Scientist: How does a small helical protein grip a site where cysteine-rich loops and a partly hydrophobic helix sit among glutamates that prefer to stay wet?

The target is a 2Fe-2S ferredoxin-type domain-containing protein from Gammaproteobacteria: MITITFIDHGNHATDVEAEVGTSLMQAAANNAIDGIVAECGGCCSCATCRCYLDEEWVSKVAPAEGMEKAMLECEEDERPHARLSCQVTLTENMNGMTVYLPENQY

The starting minibinder is: GPNLELSPEAREVVKEMLRILRRGLSEAVVEEVVERVIRERKKYSREERLLFLFILNDILVVFRKQGKDVRRIEELRRELERIIESGQ

Predicted structure:
């Protein structure tokens, strides 16, 4: 189990416990975090699961590749460190990671 | 295959589909985009068509939660699936 801190658009922090080997999206959905749609099903195209990694944590996460990278490049939002949360598999070295959520995914 | 790089044509389709989600556009806009993709499917690789299908599935999730009538979009989704599976 590791702890992830989600920061919503209003700058309110929520700490969640998550199991290593699950996705960042699943951690958010299991804890009713607003702004990530639980029903996206973990597809790599998850247009409703966008998040932003805190700058200090970017190097702890494998970079986006393939379909995720293509999706991220097509967004008009140029905010740095964007990821699709369904594509981030949690590892032990992510314990304490801060993740920012957009105001509205749709 | 190699890392996915979208053709310019496919990139524009993905941008159009994402705008539907971000700007709350109508069912008719979705239908028109998907109908065009099906008509012009030979412009796109299999990987590109799969990406369109995945984004369409996300649009359907959102539209159902909004109570929109998705019956025609569901038909188009199934047609796109058949095209992808058949390699047509």
């Amino acid at each position: 189990m590791i702890t992830i801190t989600f920061i919503d658009h209003g700058n309110h922090a929520t700490d969640v416990e998550a199991e290593v080997g699950t996705s960042l999206m699943q951690a958010a959905a299991n804890n009713a975090i607003d702004g990530i749609v639980a029903e996206c099903g973990g597809c790599c195209s998850c247009a409703t699961c966008r998040c932003y990694l805190d700058e200090e944590w970017v190097s702890k996460v494998a970079p986006a590749e393939g379909m995720e990278k293509a999706m991220l490049e097509c967004e008009e939002d140029e905010r740095p460190h964007a990821r699709l949360s369904c594509q981030v598999t949690l590892t032990e070295n992510m314990n304490g990671m801060t993740v920012y959520l957009p105001e509205n995914q749709y | 295959g190699p890392n996915l790089e979208l053709s310019p044509e496919a990139r524009e389709v993905v941008k159009e589909m994402l705008r539907i989600l971000r700007r709350g556009l109508s069912e008719a806009v979705v239908e028109e985009v998907v109908e065009r993709v099906i008509r012009e499917r030979k412009k796109y690789s299999r990987e590109e068509r799969l990406l369109f299908l995945f984004i369409l599935n996300d649009i359907l999730v959102v539209f159902r939660k909004q109570g929109k009538d998705v019956r025609r979009i569901e038909e188009l989704r199934r047609e796109l699936e058949r095209i992808i599976e058949s390699g047509q």

Colleague: All structures and binding changes here are computed, not measured. Each candidate makes substitutions in the incumbent, the best binder so far, and residues are the binder's unless we call them the target's.

Scientist: L18 in helix 1 rests on target C74 and E75, L21 grazes target A47 and Y106, and K65 in helix 3 pairs with target E39. Would L18->A, L21->F and K65->R make the binder better?

Colleague: Probably not; it looks far worse. No reliable bound arrangement emerges. Lost leucine packing may contribute, but the three effects are inseparable.

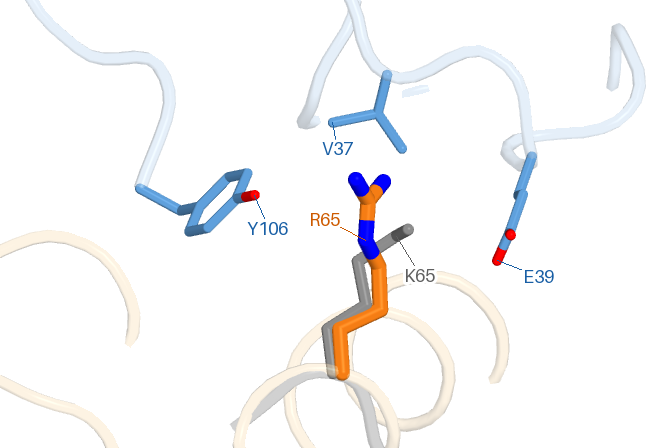
K65->R is overlaid on the incumbent's pose near target V37, E39 and Y106, with the old side chain gray, the new orange and target residues blue. Here and below, any dashes link polar atoms that lie close in one sampled model; the description keeps to bonds found in a majority of the models.

Scientist: Loop residues L4 and L6 cover target G66, M67 and A70, while R11 in helix 1 forms a salt bridge with target E73. What follows from L4->V, L6->R and R11->Q?

Colleague: Predicted affinity falls sharply, and the binder's placement becomes uncertain. Putting charge on a hydrophobic contact while removing a salt bridge may be too disruptive.

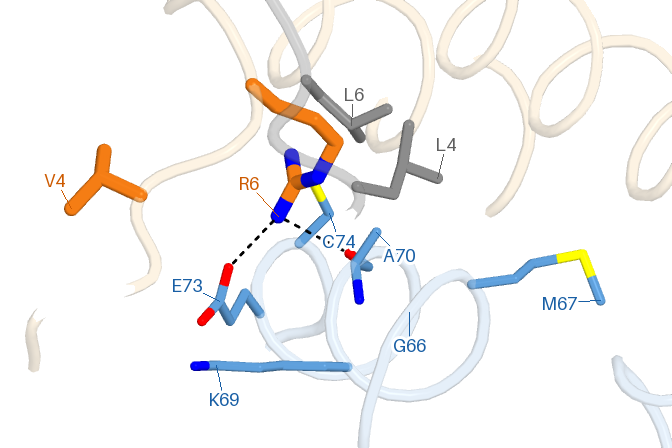
L6->R and L4->V appear near target G66, M67 and A70.

Scientist: Suppose I claim that L18->I alone, against target C74 and E75, improves binding.

Colleague: I disagree; it is predicted to bind worse. Isoleucine keeps both partners, while D58 trades target C46 for S45. Branching nearer the backbone may alter the fit.

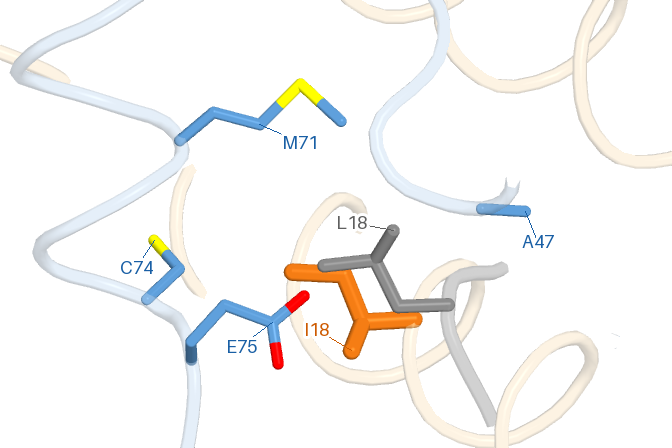
L18->I appears beside target C74 and E75.

Scientist: R22 in helix 1 pairs with target E75 and hydrogen-bonds to the backbone of target A47 and Q105, though near the target's positive R50. Would R22->Q help?

Colleague: Probably not; it looks worse. Glutamine hydrogen-bonds to target E75 but loses the salt bridge and backbone bonds, which apparently outweigh any repulsion.

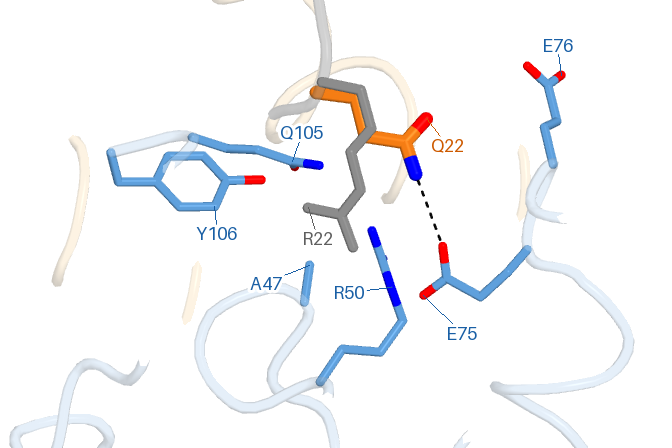
R22->Q is shown among target A47, R50, E75 and Q105.

Scientist: V14 and K15 in helix 1 touch target C74, and L51 in helix 3 meets target M67 and M71. How does affinity respond to V14->A, K15->N and L51->F?

Colleague: It drops steeply in the prediction. F51 additionally reaches target A70 and C74, but positions 14 and 15 largely let go, and R19 loses its salt bridge to target E76. The larger ring may displace helix 1.

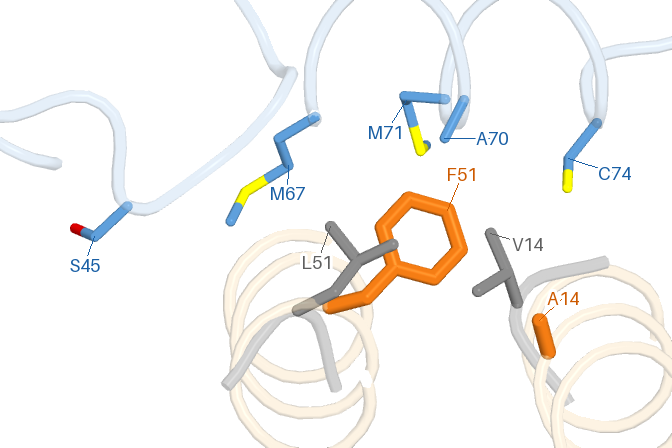
L51->F and V14->A appear with target M67, A70, M71 and C74.

Scientist: K15 touches target C74, I55 in helix 3 touches target M71, and K65 pairs with target E39. Do you agree that K15->I, I55->M and K65->R beat the incumbent?

Colleague: No, modelled binding is weaker. All three keep their partners, but R19's bridge to target E76 and D58's contact with target C46 disappear, so the cost may be indirect.

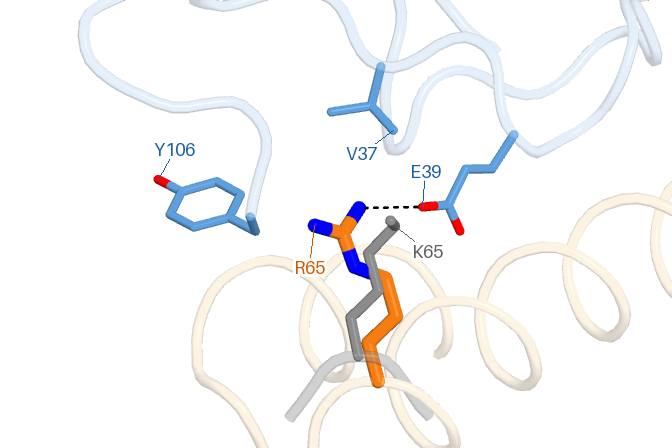
K65->R is drawn beside target V37, E39 and Y106.

Scientist: L4 lies against target G66 and M67, and L18 against target C74 and E75. F54 in helix 3 contacts target C44, S45 and M67. Would L4->F, L18->N and F54->Y be an improvement?

Colleague: Probably not; this candidate looks worse. F4 adds target A70 and N18 hydrogen-bonds to target E75, but Y54 nearly disengages and D58 loses target C46 and A47. A looser hold on that loop is a plausible cause.

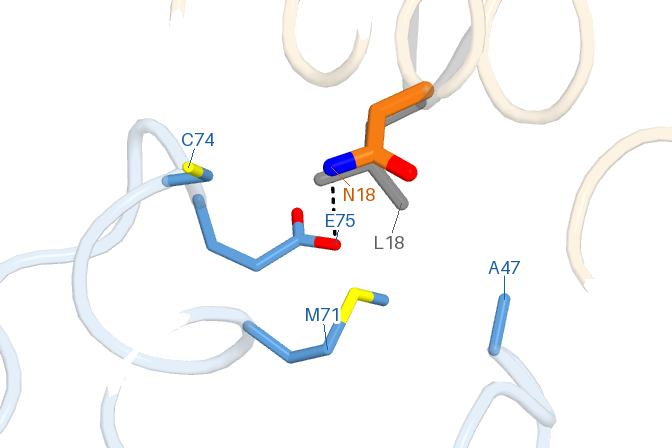
L18->N appears near target C74 and E75.

Scientist: L18 and R22 share target E75 among their partners, and Q66 in helix 3 brushes target Y106. What do L18->H, R22->K and Q66->K do?

Colleague: Predicted affinity plunges, with no dependable docking. Histidine is more polar than leucine, and lysine probably cannot reproduce arginine's spread of hydrogen bonds.

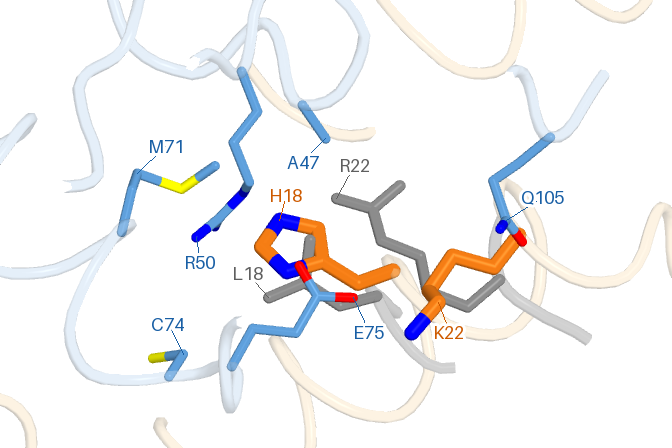
R22->K and L18->H are shown with target A47, C74, E75 and Q105.

Scientist: V14 sits against target C74, E47 in helix 3 skims target M67, and loop residue K68 has no steady partner. My claim is that V14->G, E47->D and K68->R improve binding.

Colleague: Agreed, this is predicted to bind better and becomes the incumbent. The new residues hardly touch the target, while L4 gains target A70 and I55 loses target M71. Glycine may let the binder settle differently, but the contacts offer no clear explanation.

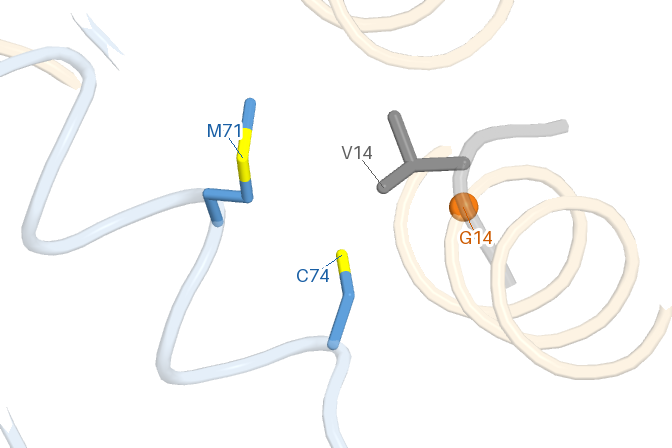
V14->G appears beside target M71 and C74.

Scientist: L18 still meets target C74 and E75, while V61 and Q66 in helix 3 graze target C40 and Y106, respectively. Would L18->F, V61->I and Q66->D help?

Colleague: Probably not; it looks unchanged, so the incumbent stays. F18 adds target M71, I61 meets target E39, and D66 has no lasting contact. Position 18 seems to tolerate a larger hydrophobe in this combination.

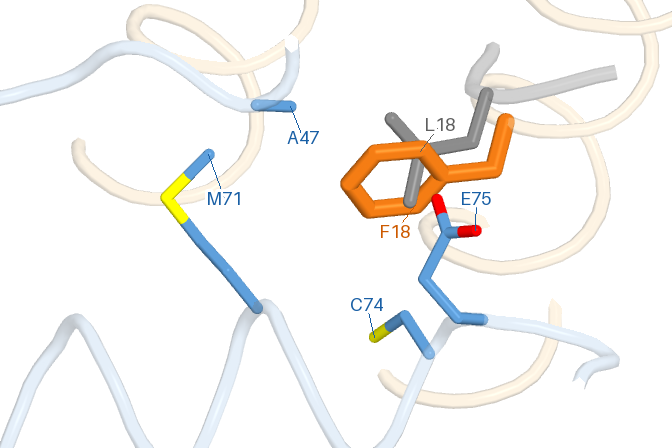
L18->F is drawn with target M71, C74 and E75.

Scientist: R11 forms a salt bridge with target E73. What happens with R11->L?

Colleague: Predicted affinity rises, and the substitution is kept. Leucine lies against target E73 and C74. Covering their nonpolar atoms may be worth more than a charge pair that competes with water.

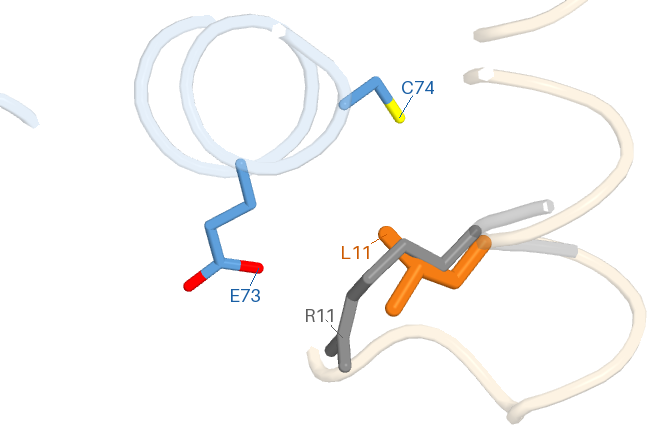
R11->L appears beside target E73 and C74.

Scientist: K65 leans on target E39 and pairs with its charge. I propose that K65->L binds better.

Colleague: I disagree; the prediction is about equal, and lysine stays. Leucine merely brushes target Y106, suggesting that this salt bridge contributes little overall.

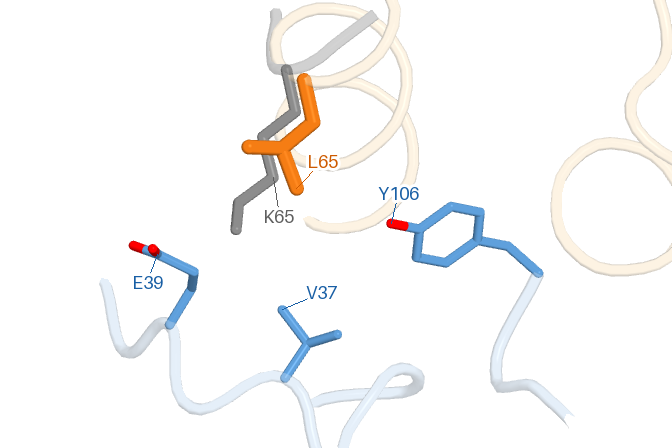
K65->L is shown near target V37, E39 and Y106.

Scientist: G14 makes only glancing contact with target C74. Would G14->D improve things?

Colleague: Probably not; it looks far worse, and no convincing complex forms. Aspartate plausibly forces a charge into a tight, largely nonpolar space.

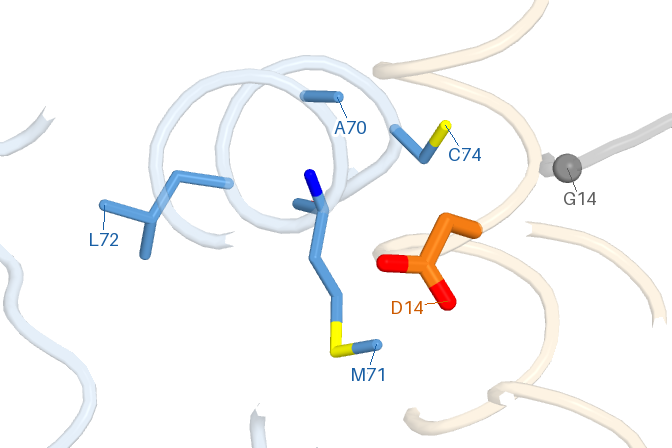
G14->D is overlaid on the incumbent's pose near target A70, M71 and C74.

Scientist: F54 now rests on target C44 and M67, while V30 in helix 2 and N57 in helix 3 lack steady target partners. What is the effect of V30->S, F54->N and N57->M?

Colleague: Computed affinity rises, giving a new incumbent. N54 contacts target C43 and M71 and hydrogen-bonds to the backbone of target S45. M57 covers target G41 and G42, S30 stays unengaged, and L4 loses target M67. The loop's accessible backbone may suit both new contacts, though neither is isolated.

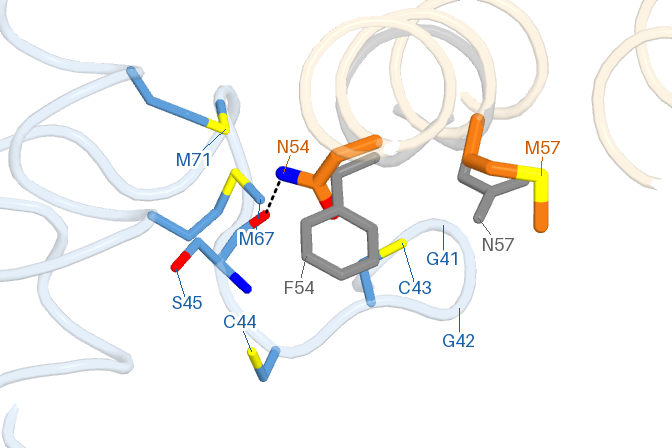
F54->N and N57->M appear with target G41, G42, C43, S45 and M71.

Scientist: R19 in helix 1 pairs with target E76, while V61 and K65 now both engage target E39. Would you agree that R19->N, V61->K and K65->R bind better?

Colleague: No, binding is expected to be far worse. K61 and R65 keep target E39, but N19 disengages and R22 loses its backbone bonds to target A47 and Q105. Those helix 1 losses may explain it.

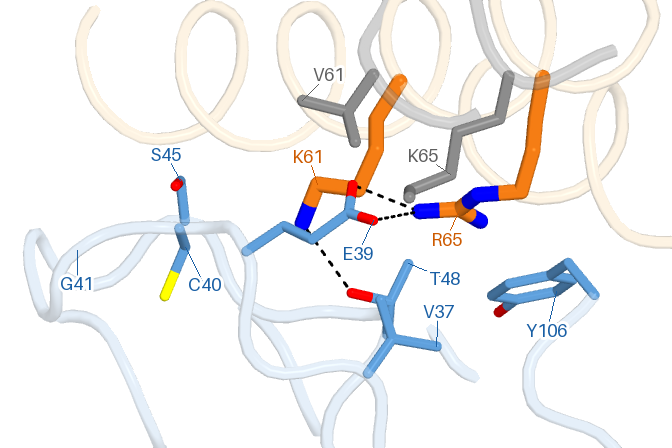
V61->K and K65->R are drawn near target E39, C40 and Y106.

Scientist: D47 only skims target M67. Would D47->N make a better binder?

Colleague: Probably not; it looks unchanged, and aspartate stays. Asparagine is equally peripheral, so charge here seems unimportant.

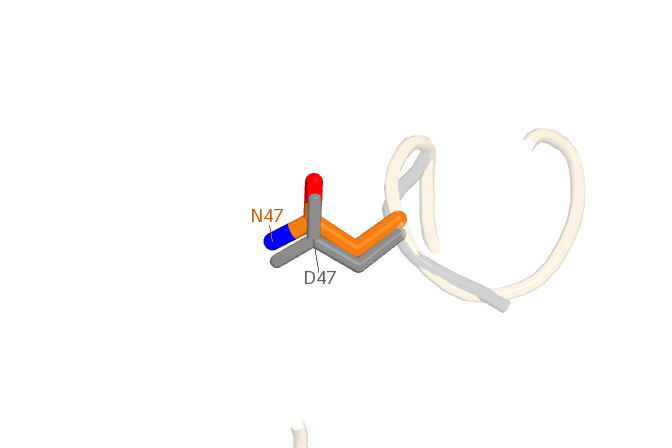
D47->N is shown with no target residue close enough to draw.

Scientist: Which design comes out best?

Colleague: The one carrying R11->L, V14->G, V30->S, E47->D, F54->N, N57->M and K68->R, which has a confidently modelled interface and is predicted to bind far better than the start: GPNLELSPEALEVGKEMLRILRRGLSEAVSEEVVERVIRERKKYSRDERLLFLNILMDILVVFRKQGRDVRRIEELRRELERIIESGQ

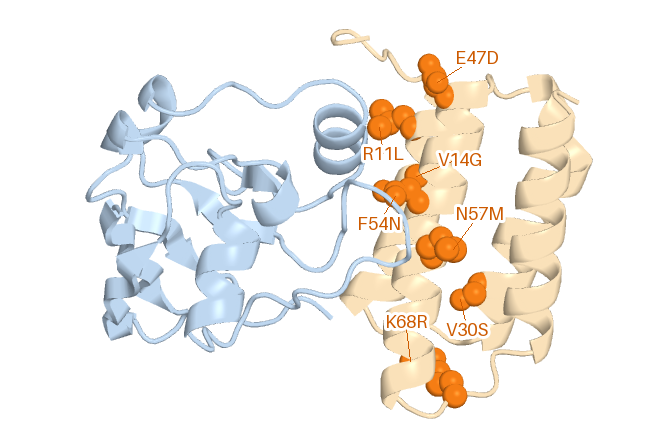
The final complex shows the target in pale blue and the binder in pale orange, with changed side chains as orange spheres.

Scientist: So what does this target want from a binder?

Colleague: The predictions favor hydrophobic cover along the target's G66 to C74 stretch, from leucines at 4, 6, 11, 18 and 51, with glycine accommodated at 14. They favor arginine at 22, joining target E75 to nearby backbone, and probably at 19, facing target E76. Along the target's cysteine-rich loop, they favor N54 and D58 for backbone hydrogen bonds and M57 for packing, although the evidence there comes from grouped substitutions.

They argue against aspartate at 14, isoleucine at 18 and glutamine at 22, and less directly against small or polar residues at 18. Salt bridges need judging individually: R22 appears worth keeping, K65 looks replaceable, and position 11 does better with leucine.